Designing a minibinder against the strands of PqqD

An exposed protein strand poses an awkward chemical problem. Its backbone needs hydrogen-bond partners in the right places, while its side chains mix greasy and charged groups within a small space. This site on the putative coenzyme PQQ synthesis protein D (PqqD) of Desulfamplus magnetovallimortis offered such strands, with helices alongside.

Target sequence: MREKLGKKLCINNDLTWRDLNGELVVLNSKNGDYHMFNEVGRLIWLALVDNQNTSDIATSITESFEVDFDHALKDVQNFVHDIAQRGLLK

Starting binder, 80 residues: PSEEIRKRAEEISREYIPKMLEAQKRGDEKEVNRLIKEMAHALARAQGLEPERSPGYGQQPIPFYDPEYAKAFAKILAQQ

The starting binder laid its own strand along target Y34 and M36. Its second and third helices covered target L20, V25, L27 and Y34, and a loop reached toward target F79. All structures and all gains or losses in binding described here were computed predictions, unconfirmed by experiment. Each candidate was made from, and compared with, the best design so far, called the reference. Mutations always refer to the binder.

1. The first candidate combined N33->T and F73->M. N33, in the second helix, had hydrogen-bonded to target R18 and touched L20, while F73, in the third, had rested on target V25, L27 and Y34. The calculation disfavored the pair. T33 kept only target L20, and M73 only target Y34. Either the lost hydrogen bond or the thinner packing could have been responsible.

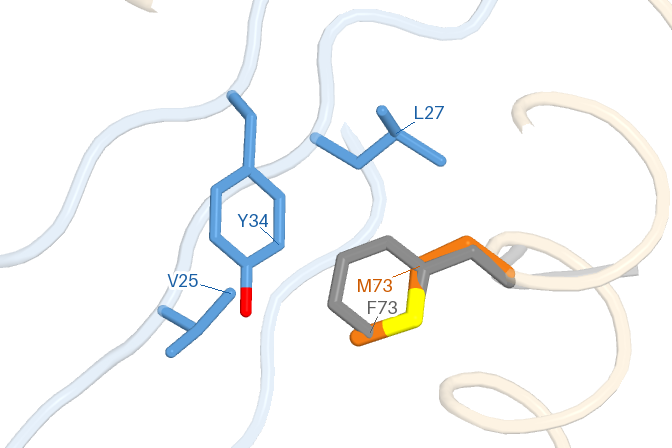
F73->M beside target V25, L27 and Y34, with the old side chain in gray, the new one in orange and target residues in blue. The close-ups each come from a single predicted structure, whose polar contacts are dashed; the text follows the consensus of the predictions, so the two can differ.

2. Q60->G and P61->S altered the binder's strand, where Q60 had grazed target Y34 and R86, and P61 had leaned on target D33, H35 and R86. The calculation showed no real preference. G60 paired with the backbone of target Y34 and S61 hydrogen-bonded to target D33, but binder Q59 let go of target M36. The strand seemed to have traded one arrangement for a comparable one.

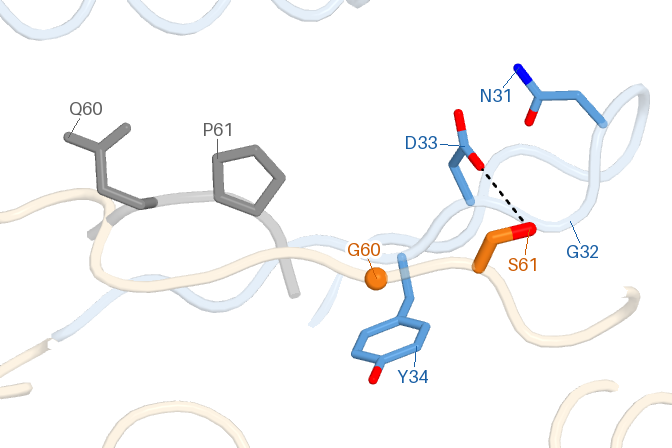
Q60->G and P61->S near target N31, G32, D33 and Y34, with the old binder laid onto the new pose.

3. Q60->E put a negative charge on the strand residue that had only brushed target Y34 and R86. Predicted binding stayed about level. E60 remained just as distant and formed no salt bridge with the arginine, suggesting that an opposite charge does little unless it is positioned to pair.

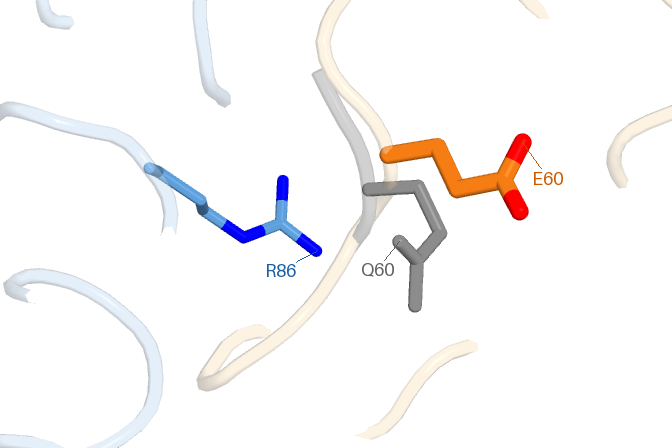
Q60->E shown with target R86.

4. Next came A40->G and L77->R. In the second helix, A40 had touched target Y34 and M36; in the third, L77 had nestled against target T16, R18, V25 and L27. This candidate was strongly disfavored, and no reliable bound structure emerged. Glycine can weaken a helix, and arginine would bring charge to a largely greasy patch beside target R18, but both explanations were conjecture.

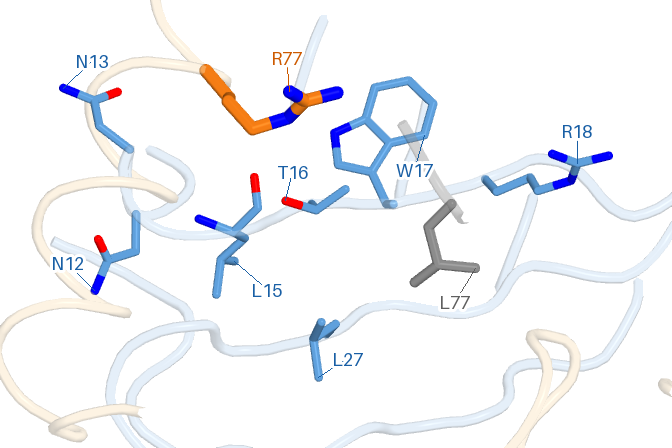
L77->R laid onto the earlier design's pose, near target N12, N13, L15, T16, W17, R18 and L27.

5. F73->V, on its own, replaced the ring that had covered target V25, L27 and Y34. The calculation strongly disfavored it and could not place the binder with confidence. Valine is hydrophobic, but it is short and branches close to the backbone, so it probably reached too little of the patch and suited the helix poorly.

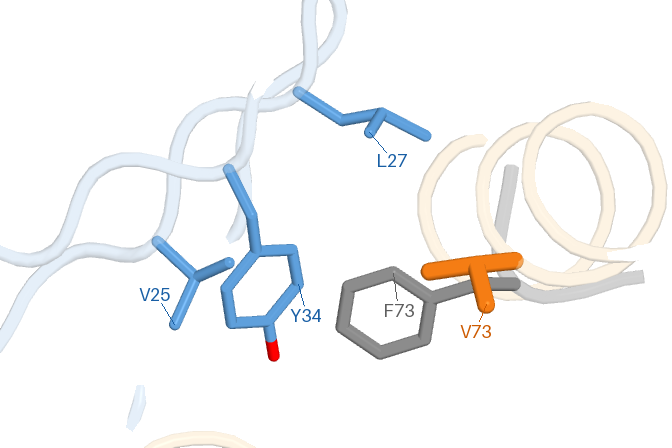
F73->V shown with target V25, L27 and Y34.

6. I62->P was paired with Q79->L. Strand residue I62 had both packed against target Y34 and hydrogen-bonded to its backbone, whereas Q79, in the tail, had hardly reached target R18. The result was disfavored. Neither new residue held a steady contact, and binder A40 and L43 also slipped off target Y34. Proline has no backbone NH to donate, making disrupted strand pairing the likelier cause.

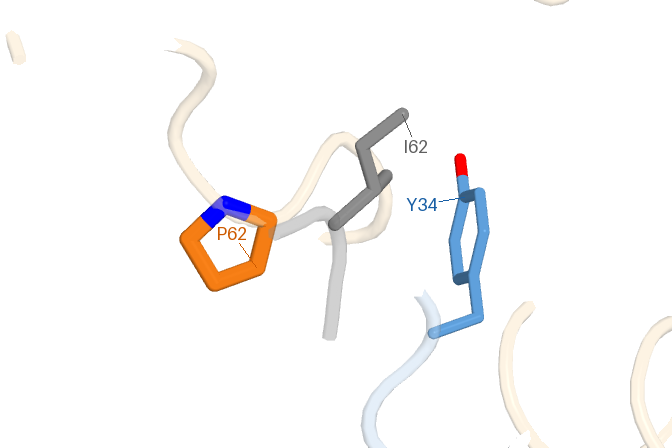
I62->P next to target Y34.

7. Q59->I and P61->S both fell in the strand. Q59 had paired with and packed on target M36, and its backbone had bonded to target R86; P61 had touched target D33, H35 and R86. The calculation favored this candidate, which became the reference. I59 packed against target F37, F79, D82 and R86, and S61 hydrogen-bonded to target H35 and R86. Binder Q60 took over the backbone pairing with target M36, and binder G58 paired with target N38. The strand had apparently resettled with a hydrophobic side chain against the target's phenylalanines, though the mutations' separate shares were unknown.

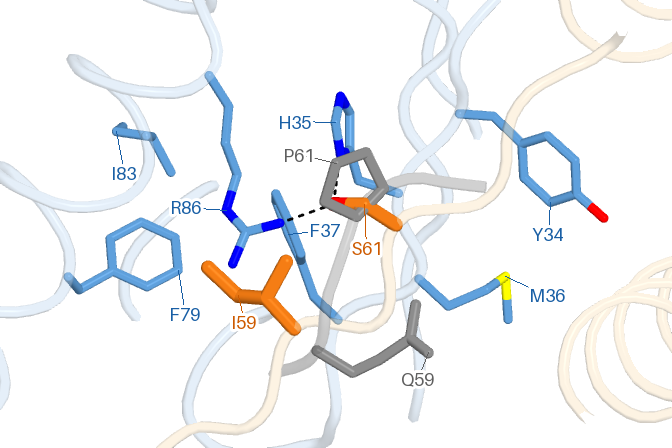
Q59->I and P61->S among target Y34, H35, M36, F37, F79, I83 and R86.

8. K37->Y and Y57->F were tested together. K37, in the second helix, had touched target L20 and bonded to its backbone. Loop residue Y57 had packed on target V40, D75, N78, F79 and D82, hydrogen-bonding to D82 and the N78 backbone. The pair was heavily disfavored. Y37 made only glancing contact, and F57, lacking the hydroxyl, lost those hydrogen bonds. Binder G58 also released target N38, although F57 paired with it instead. Lost polar anchoring at either position may have contributed.

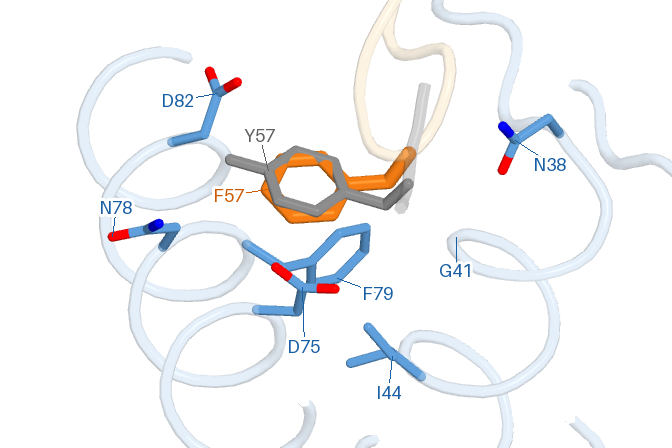
Y57->F with target N38, G41, I44, D75, N78, F79 and D82.

9. I36->L changed a second-helix residue resting on target L20, and I62->H changed the strand residue paired with and packed against target Y34. The calculation disfavored the combination by a wide margin. Yet both new residues kept those contacts, and only the bond from binder K37 to the target L20 backbone disappeared. The contacts did not explain so large a drop.

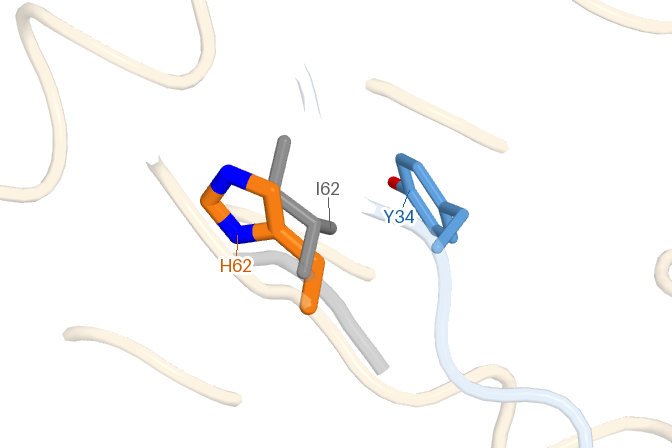
I62->H beside target Y34.

10. A40->F enlarged the small second-helix side chain that had touched target Y34 and M36. This mutation was favored and joined the reference. F40 packed on the same residues, and its backbone hydrogen-bonded to target Y34. Binder K37 swapped its bond to the target L20 backbone for a salt bridge with target E23. The ring probably filled space that alanine had left empty.

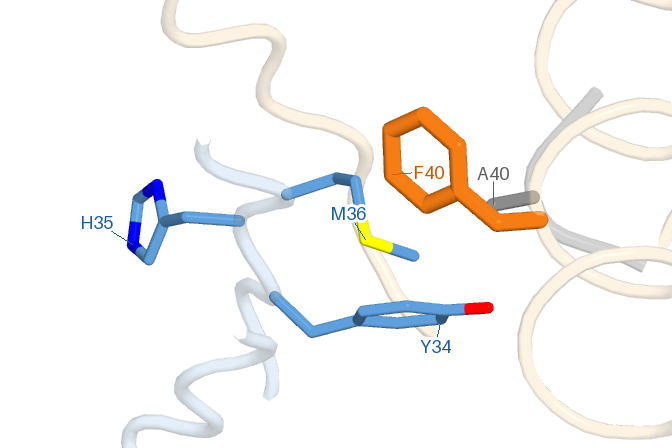
A40->F with target Y34, H35 and M36.

11. In S61->F with A74->L, the strand serine had hydrogen-bonded to target H35 and R86, and the third-helix alanine had scarcely touched target T16 and L27. The calculation came out strongly against this candidate. L74 reached target L27, but F61 merely lay against target D33, without the serine's hydrogen bonds. A large greasy ring was plausibly a poor match for that polar corner, although L74 could have shared the blame.

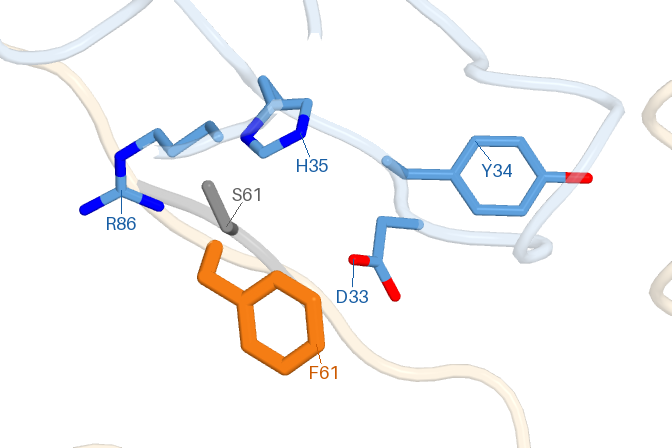
S61->F near target D33, Y34, H35 and R86.

12. A70->L lengthened a third-helix residue that had only skimmed target L27. It was neither favored nor disfavored, so the reference stood. L70 packed on target L27 and G32, while binder F73 lost target V25 and binder L77 lost target T16. The added bulk appeared to redistribute packing without improving it.

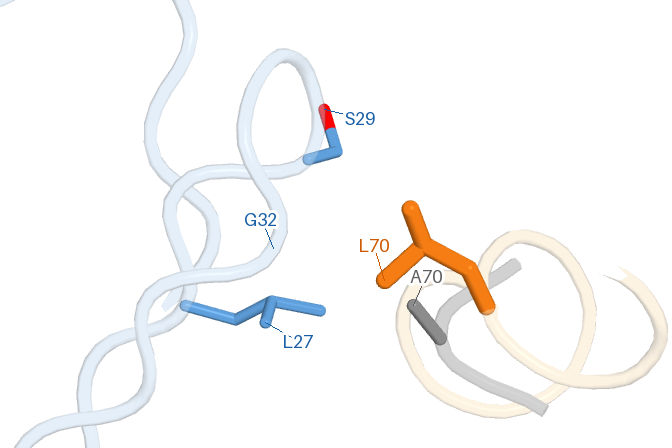
A70->L beside target L27, S29 and G32.

13. L77->M altered the third-helix leucine lying on target T16, R18 and V25. The calculation disfavored it. M77 kept those partners and added target W17 and L27, but binder I36 lost target V25, binder M39 lost target Y34, and binder F64 lost its backbone bond to target G32. The longer side chain may have gained its reach by unsettling the rest of the interface.

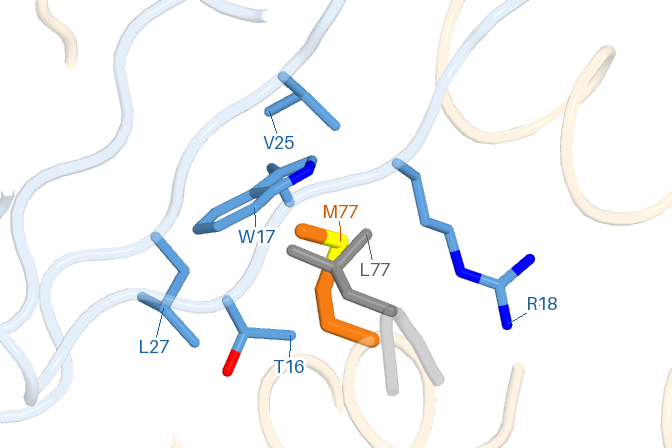
L77->M with target T16, W17, R18, V25 and L27.

14. K37->D and Y57->H came next. K37 had touched target L20 and formed a salt bridge with E23, while Y57 had spanned target V40, D75, N78, F79 and D82. Together the mutations were disfavored. H57 retained much of the packing and hydrogen-bonded to target D75 and D82, but D37 put a negative charge close to target E23. Repulsion was a reasonable suspect, though the smaller ring might also have cost something.

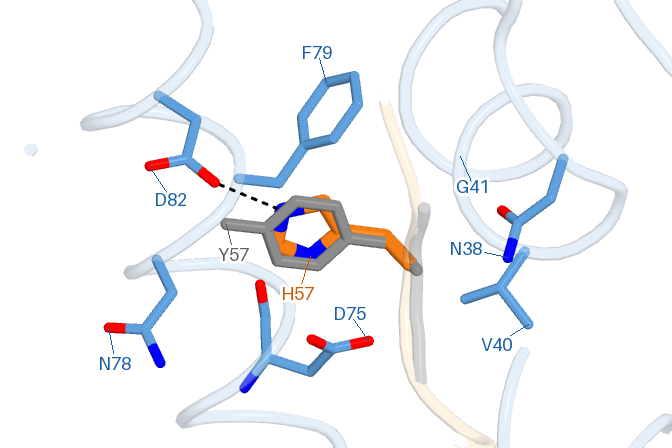
Y57->H among target N38, V40, G41, D75, N78, F79 and D82.

15. Q60->W accompanied F73->L. Q60 had paired with the backbone of target M36, and F73 had packed on target V25 and Y34. The calculation rated this about even with the reference, and neither mutation was kept. W60 preserved the pairing and added packing on target M36 and N38, while L73 held only target Y34. Leucine may have been large enough to serve where valine was not, or the tryptophan may have offset a loss.

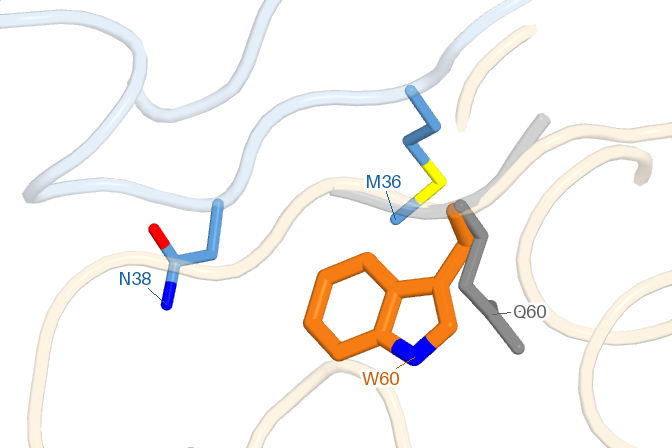
Q60->W beside target M36 and N38.

16. N33->Q and Q80->N lengthened one amide side chain and shortened another. N33 had hydrogen-bonded to target R18 and touched L20, and the terminal Q80 had packed on the same arginine. This candidate was sharply disfavored. Q33 kept only target L20, and N80 had no lasting contact. Both had let go of target R18, suggesting that side-chain length mattered around it.

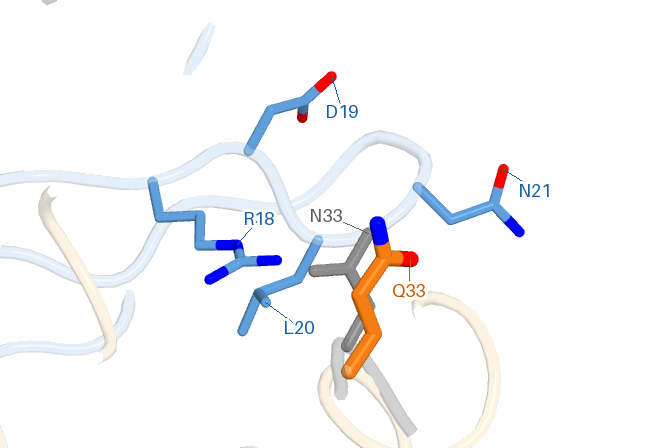
N33->Q near target R18, D19, L20 and N21.

17. N33->D was combined with I62->V. N33 had been hydrogen-bonded to target R18 and packed on L20, and I62 had been paired with and packed on target Y34. The calculation favored the pair, and both entered the reference. D33 formed a salt bridge with target R18, V62 kept the isoleucine's contacts, and binder F64 and F73 picked up target L27. Binder K37 lost its salt bridge with target E23. Aspartate offered asparagine's reach with a complementary charge, an appealing explanation, but valine's contribution was not separated out.

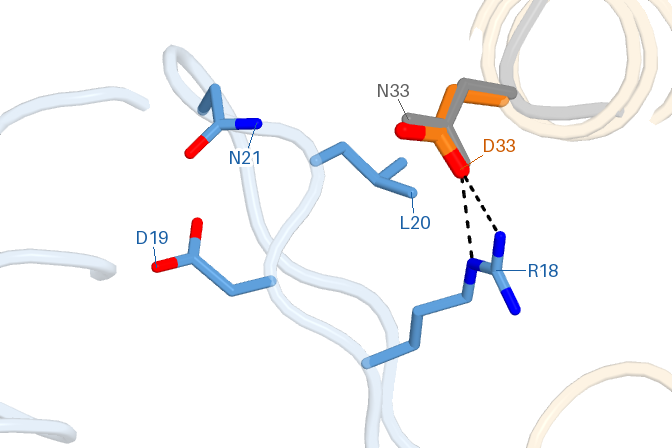
N33->D near target R18, D19, L20 and N21.

18. Y57->Q removed the loop's aromatic ring, which had packed on target V40, D75, N78, F79 and D82 while its residue hydrogen-bonded to D82 and the N78 backbone. The mutation was disfavored by the calculation. Q57 touched only target D75 and F79, and binder G56 and G58 each lost a hydrogen bond to target N38. Tyrosine's broad ring and hydroxyl had probably helped hold the whole loop in place.

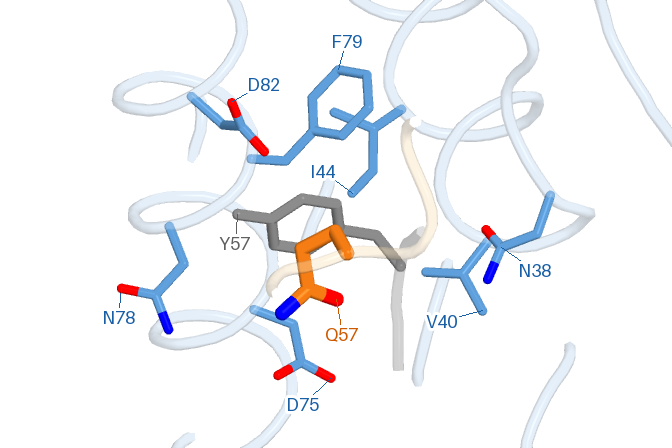
Y57->Q with target N38, V40, I44, D75, N78, F79 and D82.

19. I59->Q restored the starting residue at a strand position where isoleucine had packed on target F37, F79 and R86. The calculation strongly disfavored the reversal. Q59 touched only target R86, and binder G58 lost its hydrogen bonds to target N38. As a lone mutation, it showed that isoleucine mattered to predicted binding in this reference, probably by anchoring the strand against the phenylalanines.

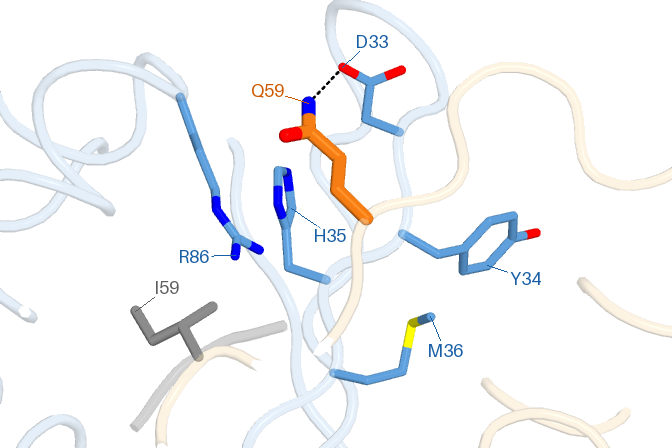
I59->Q near target D33, Y34, H35, M36 and R86, with the old binder laid onto the new pose.

The best design overall was candidate 17, carrying N33->D, A40->F, Q59->I, P61->S and I62->V. The calculation favored it far above the starting binder and modelled its interface with confidence.

Final sequence: PSEEIRKRAEEISREYIPKMLEAQKRGDEKEVDRLIKEMFHALARAQGLEPERSPGYGIQSVPFYDPEYAKAFAKILAQQ

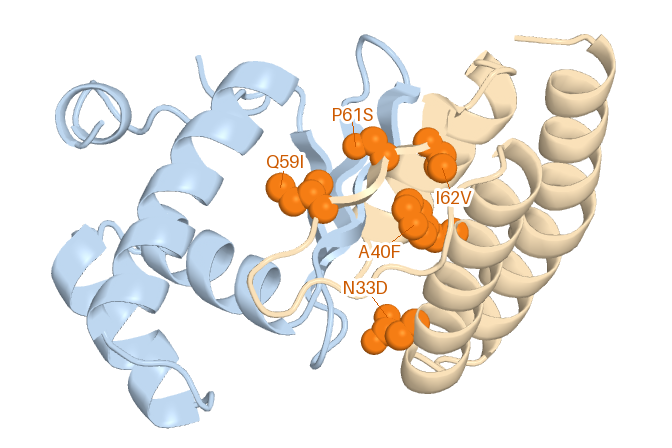
The whole final complex, with the target in pale blue, the binder in pale orange and side chains that differ from the start as orange spheres.

For this target, the predictions favored a binder that paired its backbone with target G32, Y34, M36 and N38 and secured that pairing with well-fitted side chains. Single mutations gave the clearest evidence: isoleucine at binder 59 against target F37 and F79, tyrosine at 57 against the helix bearing target F79 and D82, and phenylalanine at 40 over target Y34 and M36. Around target V25, the predictions preferred a large hydrophobic residue at binder 73 and leucine over methionine at 77.

Paired mutations pointed, less certainly, to aspartate at binder 33 facing target R18, a small hydrogen-bonding residue at 61 beside target H35 and R86, and valine or isoleucine at 62. Changes at binder 60 and 70 made little difference. The predictions advised against shrinking binder 73 to valine or putting glutamine at 57 or 59. They also cast doubt on proline or histidine at 62, a bulky ring at 61, arginine at 77, an acid facing target E23, and any change that loosened the hold on target R18.